# Reviewing a minibinder against MsrB

A loop tryptophan sits amid prolines, phenylalanines and arginines at this site on MsrB, a peptide methionine sulfoxide reductase from Gammaproteobacteria. The binder has 81 residues. Every structure and outcome here comes from a prediction, and none has been measured at the bench.

Target sequence: MSHPDTDSDYDLTPLSEARKQELAASLSEEERRILLNQGTEPPFCGGLLDNKEDGIYHCKLCDLPLFRSTSKFESGTGWPSFYQPFHASHIREIRDTSHGMVRTEIRCARCDGHLGHVFPDGPAPTGLRYCLNSASLTFKA

Starting binder: MVYKALAEIFDNGGRYYAYLEFYDKDGLYVSSKALERDNKEDILKAIDEALKEEGLKAEKPEDFEDRDDYKNKIAMYKFTA

In silico complex, binder last:
Amino acid sequence: MSHPDTDSDYDLTPLSEARKQELAASLSEEERRILLNQGTEPPFCGGLLDNKEDGIYHCKLCDLPLFRSTSKFESGTGWPSFYQPFHASHIREIRDTSHGMVRTEIRCARCDGHLGHVFPDGPAPTGLRYCLNSASLTFKA
Amino acid sequence: MVYKALAEIFDNGGRYYAYLEFYDKDGLYVSSKALERDNKEDILKAIDEALKEEGLKAEKPEDFEDRDDYKNKIAMYKFTA
């Protein structure tokens, strides 16, 4: 069972569309636009950008833990940035080449909610920058 | 070598923001740049300057529709060398 890159201790069974819509009823219009319709919040305006508290960032829709505060760094881009996820299996990566540009979207692995993108311009130890919409996250101290 | 850029422009609370992503000829990510200005004219100038710094022409941009259509995002452009 315990392979280093195998499963998390969380139930990652994909949510039904009906369950996703039920959970989405409590989201703001902006949060639904981002999580359900792959929107991007304006830079420098997200509520979690400047958050420096110790804790865990959860998916706003399904409450799966996604990032730890210890992985958060200042990127200068205007969006919350992390160099690694809480657990690799909690993030789903989707390569998008539709415009002649290779961009990698990241989504919550359980609810398929849109989180943002990952870029190869981050700091050690991973060299990666997971660039998140604050609207996709709930912070828990 | 930068070949292509994608620019998103946001009007948020009367301040203007732009986020530029730069890509090489194979479509691979090179770098990004975030810009902020007090008005639309100035943010457009800043975008033009950033494109020129990367060797891209400030040509008439192609309007770039994607499914992220909302009030705070007022334009998304693609520029090619």

The binder lays its strands across the target's Pro42, Pro43, Phe44 and Trp79, reaching Met101 and Arg103 and the patch around Phe119 and Arg129. Each candidate edits the reference, meaning the best binder so far, and is judged against it.

## 1. Position 10

The edit is phenylalanine 10 to tryptophan, in the binder's first strand, where the old ring touches the target's Pro42, Pro43 and Trp79. The modelled interface improves, and this candidate becomes the reference. Trp10 keeps both prolines and trades Trp79 for the target's Thr40 and Glu41. Its broader ring probably covers the proline loop more fully.

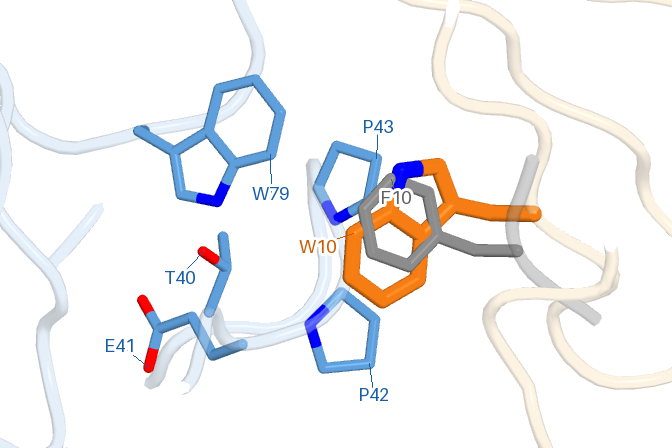
Phenylalanine 10 to tryptophan near Pro42, Pro43 and Trp79, with the old side chain gray, the new one orange and target residues blue. Dashes in these pictures mark polar contacts in a single prediction; a bond that most other predictions lack is treated as absent in the text.

## 2. Position 32

In the third strand, serine 32 to aspartate replaces a residue that only grazes the target's Asp121 and Arg129. The modelled interface holds level, so the reference stays. Asp32 forms a salt bridge with Arg129 but sits near the like-charged Asp121, and the binder's Tyr19 loses its hydrogen bond to Arg129. Gain and cost may cancel.

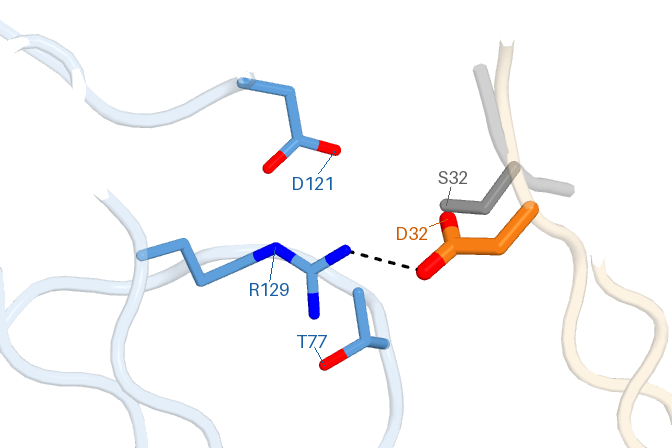
Serine 32 to aspartate beside the target's Asp121 and Arg129.

## 3. Positions 6, 8 and 19

This candidate combines leucine 6 to lysine, glutamate 8 to lysine and tyrosine 19 to phenylalanine. On the target, the leucine touches Met101 and Arg103, the glutamate brushes Trp79, and the tyrosine meets Thr77 and Trp79 while hydrogen-bonding to Arg129.

The modelled interface deteriorates sharply, and the edits are dropped. Lys6 brings positive charge near Arg103, Phe19 cannot make the hydrogen bond, and Lys8 hardly reaches the target. Repulsion is a plausible cause, though no edit is isolated.

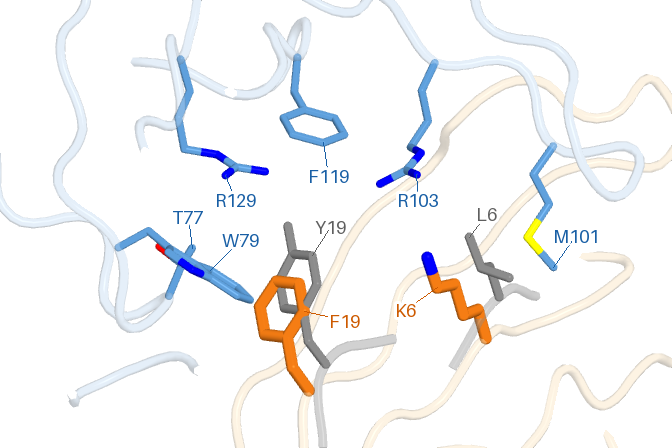
Tyrosine 19 to phenylalanine and leucine 6 to lysine, with the target's Trp79, Met101, Arg103 and Arg129.

## 4. Positions 10 and 23

Tryptophan 10 to tyrosine comes with tyrosine 23 to phenylalanine. The tryptophan spans the target's Thr40 to Pro43, while the second-strand tyrosine lies against Met101 and hydrogen-bonds to Arg103.

A large deterioration of the modelled interface rules the pair out. Tyr10 reaches only the prolines, and Phe23 keeps its packing without the hydrogen bond. Either loss could contribute.

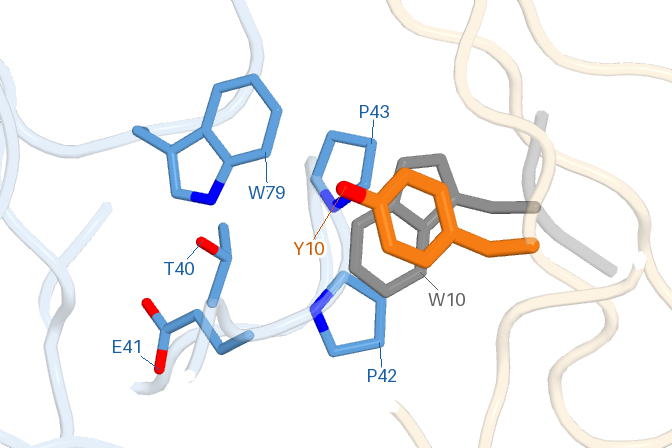
Tryptophan 10 to tyrosine beside the target's Thr40 to Pro43 and Trp79.

## 5. Position 21

Glutamate 21 to leucine alters a second-strand residue that pairs with the target's Arg103 and touches Phe119. The modelled interface deteriorates badly, and glutamate stays. Leu21 retains Phe119, but the salt bridge goes and the binder's Tyr23 also loses hold of Arg103. A short, branched hydrocarbon seems unable to keep that arginine engaged.

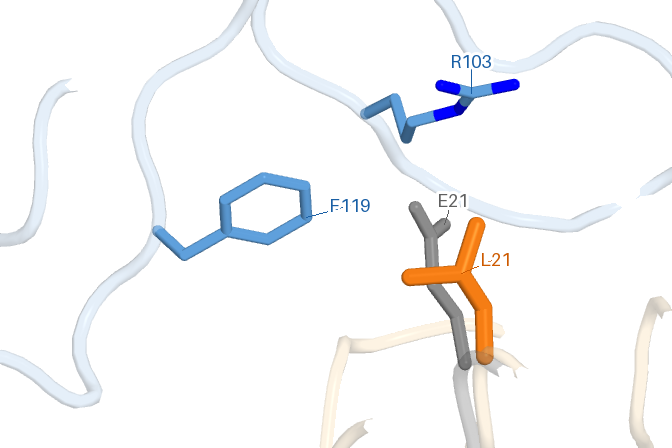
Glutamate 21 to leucine near the target's Arg103 and Phe119.

## 6. Positions 23, 27 and 70

The edits are tyrosine 23 to histidine, glycine 27 to glutamate and tyrosine 70 to glutamine. Tyr23 contacts the target's Met101 and Arg103, Gly27 bonds backbone to backbone with Val102, and Tyr70 rests on Arg33 and Pro42.

The modelled interface deteriorates steeply, leaving the reference in place. His23 loses Arg103, Glu27 keeps the backbone bond and adds Gly100 and Met101, and Gln70 retains only Arg33. The smaller ring at 23 is a suspect, as is the loss of a flexible loop glycine.

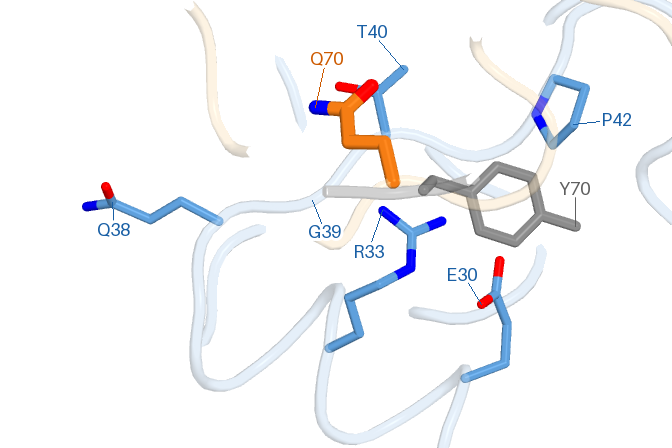
Tyrosine 70 to glutamine, with the target's Arg33, Thr40 and Pro42.

## 7. Positions 34 and 70

Here alanine 34 to serine joins tyrosine 70 to glutamine. The third-strand alanine touches the target's Thr77, and the loop tyrosine touches Arg33 and Pro42.

The modelled interface improves, and both edits enter the reference. Ser34 hydrogen-bonds to the backbone of Thr77 and reaches Phe44, while Gln70 adds a hydrogen bond to Arg33. These polar contacts may explain the gain, although the credit cannot be divided.

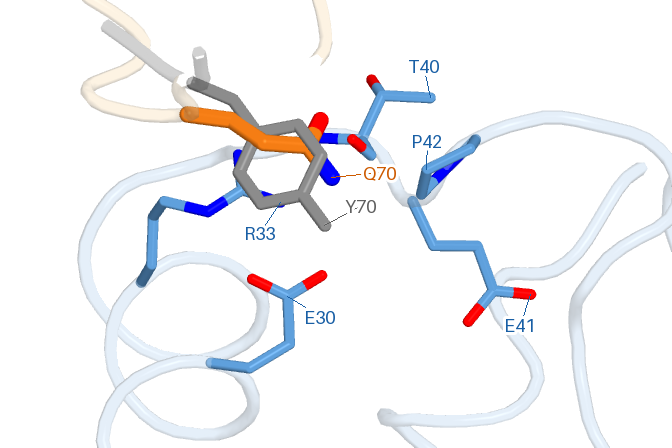
Tyrosine 70 to glutamine among the target's Arg33, Glu41 and Pro42.

## 8. Positions 23 and 67

Tyrosine 23 to phenylalanine is paired with arginine 67 to isoleucine. The tyrosine touches the target's Met101 and bonds to Arg103, whereas the loop arginine has no lasting contact.

The modelled interface deteriorates, and neither edit is kept. Phe23 lacks the hydrogen bond, and Ile67 makes no stable contact. The binder's neighbouring Asp68 also loses its bonds to the target's Arg33 and Thr40, so a disturbed loop may share the blame.

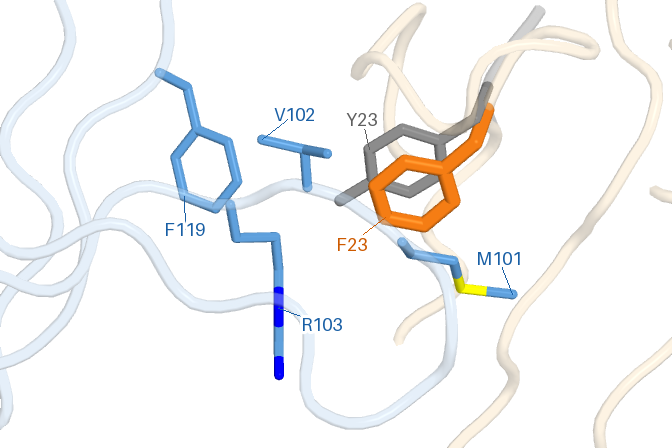
Tyrosine 23 to phenylalanine beside the target's Met101 and Arg103.

## 9. Positions 10, 29 and 78

This candidate carries tryptophan 10 to valine, tyrosine 29 to methionine and lysine 78 to tyrosine. Trp10 covers the target's Pro42, Pro43 and Trp79. Tyr29, in a loop, lies along Phe119, Pro120 and Asp121 and hydrogen-bonds to Asp121 and Arg129. Lys78 skims His99 and Met101.

The modelled interface deteriorates heavily, so the reference stands. Val10 reaches only Pro43, and Met29 packs without hydrogen bonds. Tyr78 gains a bond to the His99 backbone, but losing the aromatic rings at 10 and 29 probably outweighs it.

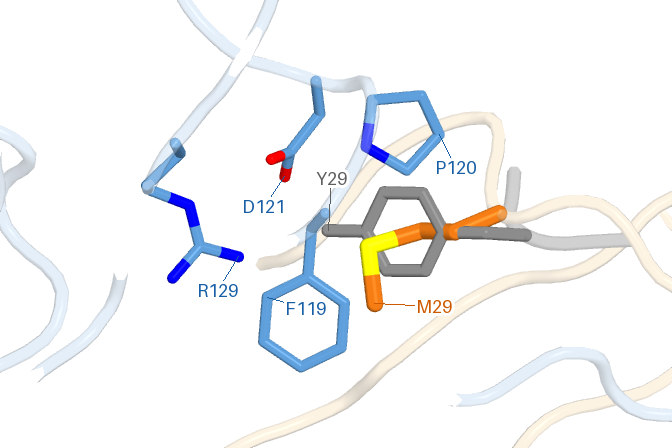
Tyrosine 29 to methionine against the target's Phe119, Pro120, Asp121 and Arg129.

## 10. Position 68

Aspartate 68 to serine changes a loop residue that forms a salt bridge with the target's Arg33 and bonds to the Thr40 backbone. The modelled interface is essentially unchanged, and aspartate stays. Ser68 makes no persistent contact, but the binder's Trp10 picks up a bond to Thr40, perhaps compensating.

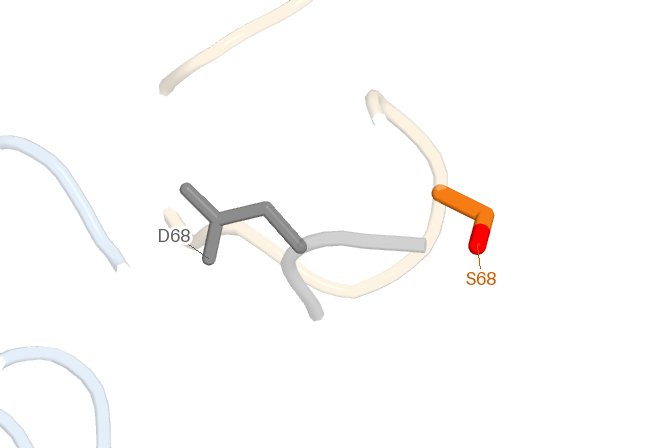
Aspartate 68 to serine, with the old binder laid onto the new pose and no target residue close enough to draw.

## 11. Position 21

Glutamate 21 to arginine reverses the charge that pairs with the target's Arg103, next to Phe119. The modelled interface deteriorates, and the edit is set aside. Arg21 touches both residues but sets like charges together, and the binder's Tyr23 loses Arg103. Its long chain may preserve enough packing to soften the penalty.

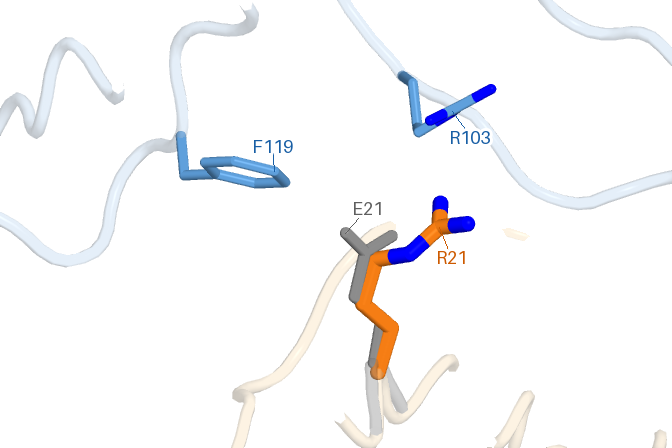
Glutamate 21 to arginine near the target's Arg103 and Phe119.

## 12. Positions 23, 29 and 32

The edits are tyrosine 23 to phenylalanine, tyrosine 29 to phenylalanine and serine 32 to aspartate. Tyr23 hydrogen-bonds to the target's Arg103, Tyr29 bonds to Asp121 and Arg129, and Ser32 lightly touches those two and Thr77.

The modelled interface improves, making this the new reference. Both rings keep their packing without hydroxyls, and Asp32 forms a salt bridge with Arg129. The binder's Tyr17, Ser34 and Glu36 gain contacts along the target's Pro43 to Cys45. Asp32 alone was neutral earlier, and Phe23 appeared in poorer candidates, so the benefit may depend on the combination.

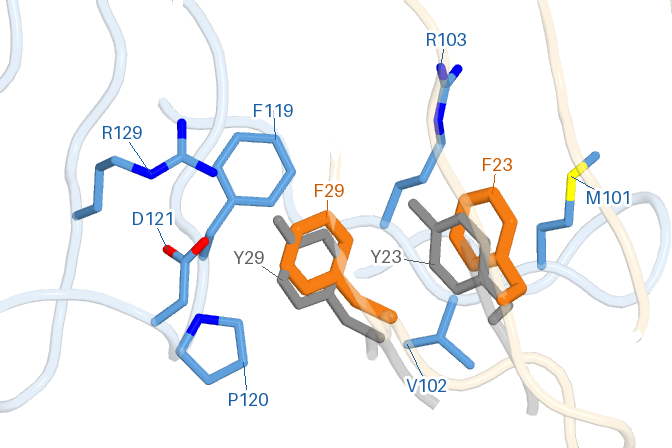
Tyrosines 29 and 23 to phenylalanine, with the target's Met101, Arg103, Phe119, Asp121 and Arg129.

## 13. Position 36

Glutamate 36 to arginine changes a third-strand residue resting on the target's Phe44. The modelled interface neither improves nor deteriorates, and the reference stays. Arg36 makes the same contact, suggesting that charge matters little here.

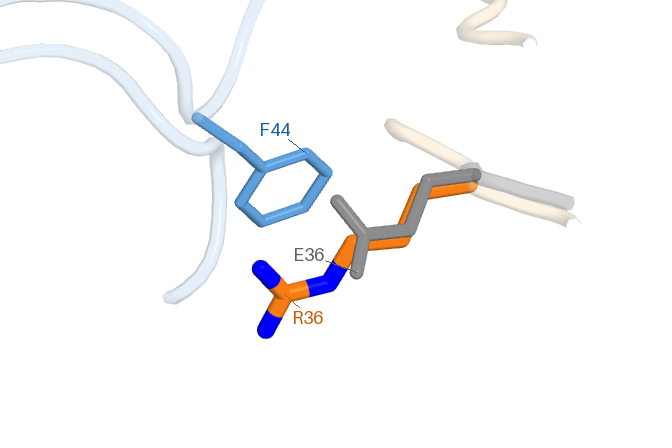
Glutamate 36 to arginine beside the target's Phe44.

## 14. Position 68

Aspartate 68 to glutamate lengthens a side chain that now touches only the target's Gly39. With the modelled interface about level, the edit is not kept. Glu68 meets the target's Asn37 instead, apparently swapping one peripheral contact for another.

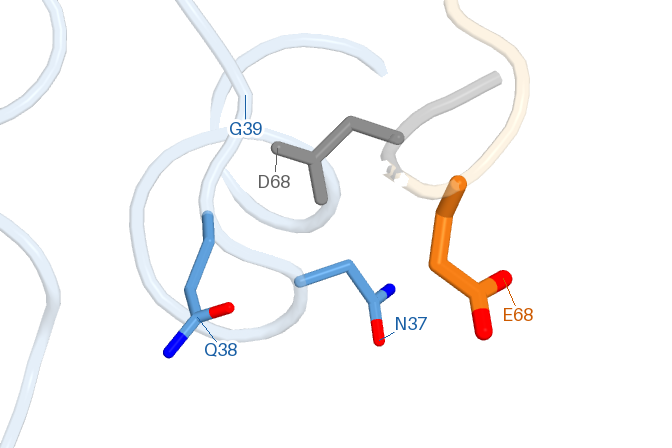
Aspartate 68 to glutamate near the target's Asn37, Gln38 and Gly39.

## 15. Positions 32, 70 and 72

Aspartate 32 to serine and glutamine 70 to tyrosine restore starting residues, alongside asparagine 72 to glycine. The aspartate pairs with the target's Arg129, the glutamine grazes Arg33 and Thr40, and the asparagine grazes Pro42.

The modelled interface holds steady, as does the reference. Ser32 hydrogen-bonds to Asp121 and Arg129, Tyr70 lies on Arg33 and Pro42, and Gly72 has no stable contact. The binder's Tyr19 regains its bond to Arg129, so hydrogen bonds may stand in for the salt bridge.

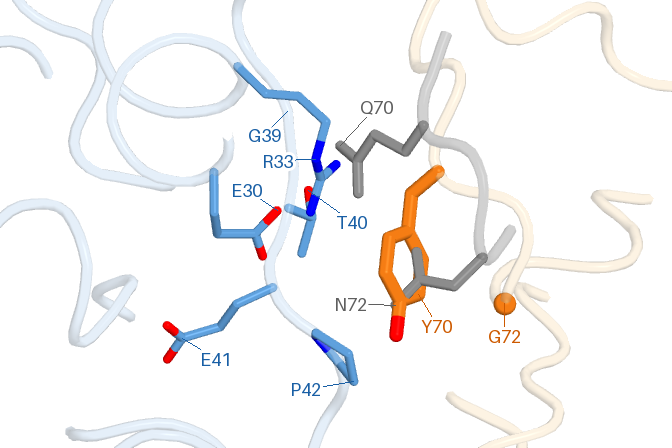
Glutamine 70 to tyrosine and asparagine 72 to glycine, with the target's Arg33, Thr40 and Pro42.

## 16. Positions 21, 36 and 76

This candidate joins glutamate 21 to methionine, glutamate 36 to arginine and methionine 76 to isoleucine. Glu21 pairs with the target's Arg103, Glu36 touches Phe44, and Met76 has no regular partner.

The modelled interface barely moves, and nothing is carried forward. Met21 lies against Arg103 and Phe119, Arg36 keeps Phe44, and Ile76 stays clear. Unlike leucine, flexible methionine still reaches the arginine, which may offset the lost salt bridge. The surrounding binder has also changed since leucine was tried.

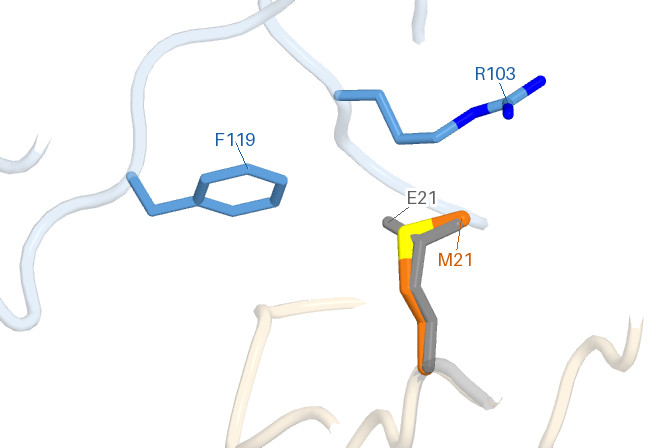
Glutamate 21 to methionine near the target's Arg103 and Phe119.

## 17. Positions 23 and 36

Phenylalanine 23 to leucine accompanies glutamate 36 to histidine. The ring touches the target's Met101 and Arg103, and the glutamate touches Phe44.

The modelled interface deteriorates, and both edits are discarded. His36 keeps its contact, but Leu23 reaches only Met101. Losing a flat ring against Arg103 is the likelier cause.

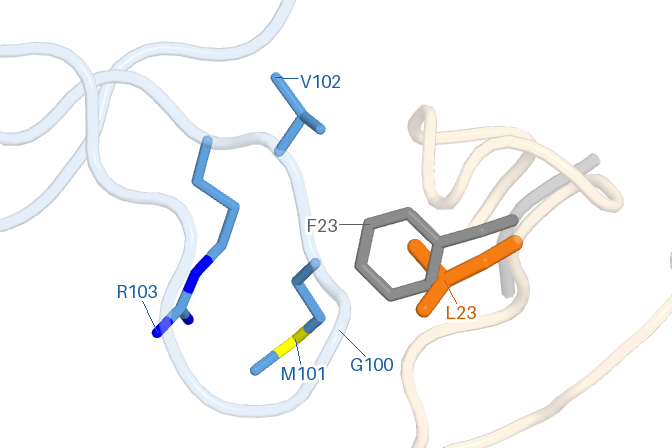
Phenylalanine 23 to leucine beside the target's Met101 and Arg103.

## 18. Positions 4 and 36

The edits are lysine 4 to leucine and glutamate 36 to arginine. The first-strand lysine skims the target's His99, Gly100 and Met101, while the glutamate meets Phe44.

No real change appears in the modelled interface, so the reference remains. Leu4 settles on Met101 and Arg36 keeps Phe44. Extra hydrophobic contact at this edge seems to add little.

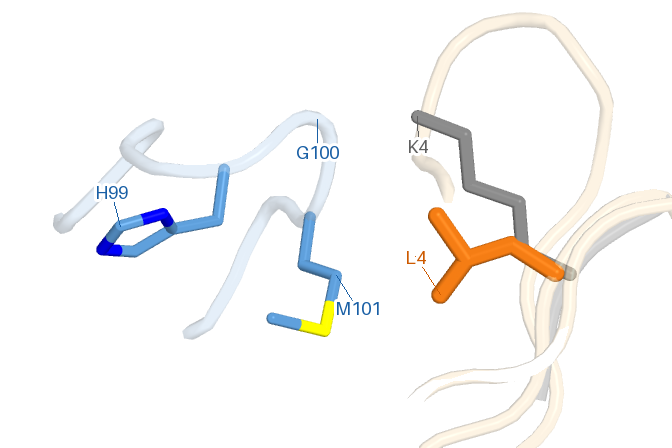
Lysine 4 to leucine near the target's His99, Gly100 and Met101.

## 19. Positions 29 and 32

Phenylalanine 29 to leucine comes with aspartate 32 to tyrosine. The ring covers the target's Phe119, Pro120 and Asp121, and the aspartate pairs with Arg129.

The modelled interface deteriorates greatly, and the pair is rejected. Leu29 retains only Phe119. Tyr32 gives up the salt bridge, packs against Thr77, Asp121 and Arg129, and bonds to the target's Ser75 backbone. Lost coverage at 29 and added bulk at 32 could each be responsible.

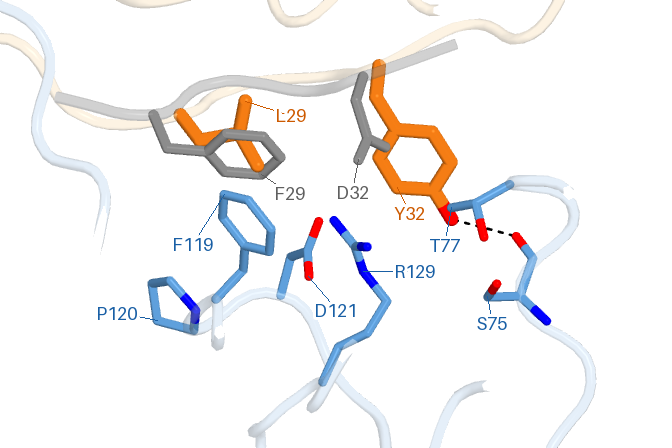
Aspartate 32 to tyrosine and phenylalanine 29 to leucine, with the target's Ser75, Phe119, Pro120 and Arg129.

## What the predictions favor

Candidate 12 is the best overall. It carries Trp10, Phe23, Phe29, Asp32, Ser34 and Gln70, and its confidently modelled interface is far better than the starting one.

Final binder: MVYKALAEIWDNGGRYYAYLEFFDKDGLFVSDKSLERDNKEDILKAIDEALKEEGLKAEKPEDFEDRDDQKNKIAMYKFTA

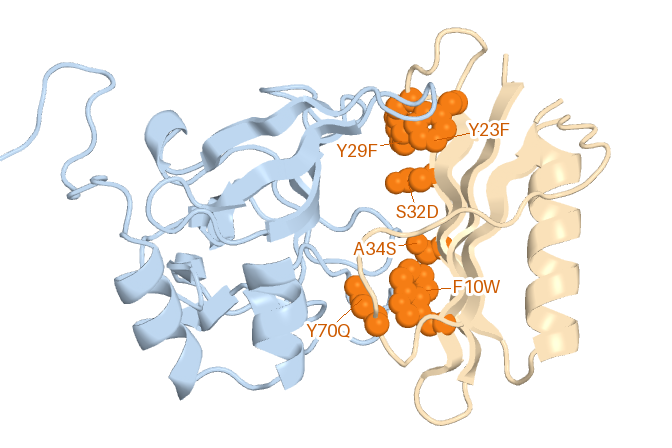
The final complex, with the target pale blue, the binder pale orange and side chains that differ from the start as orange spheres.

The predictions favor aromatic rings at three binder positions: tryptophan at 10 over the target's Pro42 and Pro43, phenylalanine at 23 against Met101 and Arg103, and phenylalanine at 29 along Phe119 to Asp121. Only the tryptophan's benefit is shown by a single edit. The binder's Tyr17 and Tyr19 add packing on the target's Phe44 and Trp79, and its Gly27 bonds to the Val102 backbone.

The target's Arg103 is best served by a residue at binder position 21 that reaches it without repelling it, either glutamate or possibly methionine. Small polar residues suit position 32, facing the target's Arg129, and position 34, facing the Thr77 backbone. Binder positions 4, 36 and 68 appear tolerant.

The modelled results argue against positive charge near the target's Arg103 and against leucine at binder position 21. With less certainty, because those edits came in groups, they also discourage smaller or non-aromatic residues at 10, 23 and 29, and a bulky ring at 32.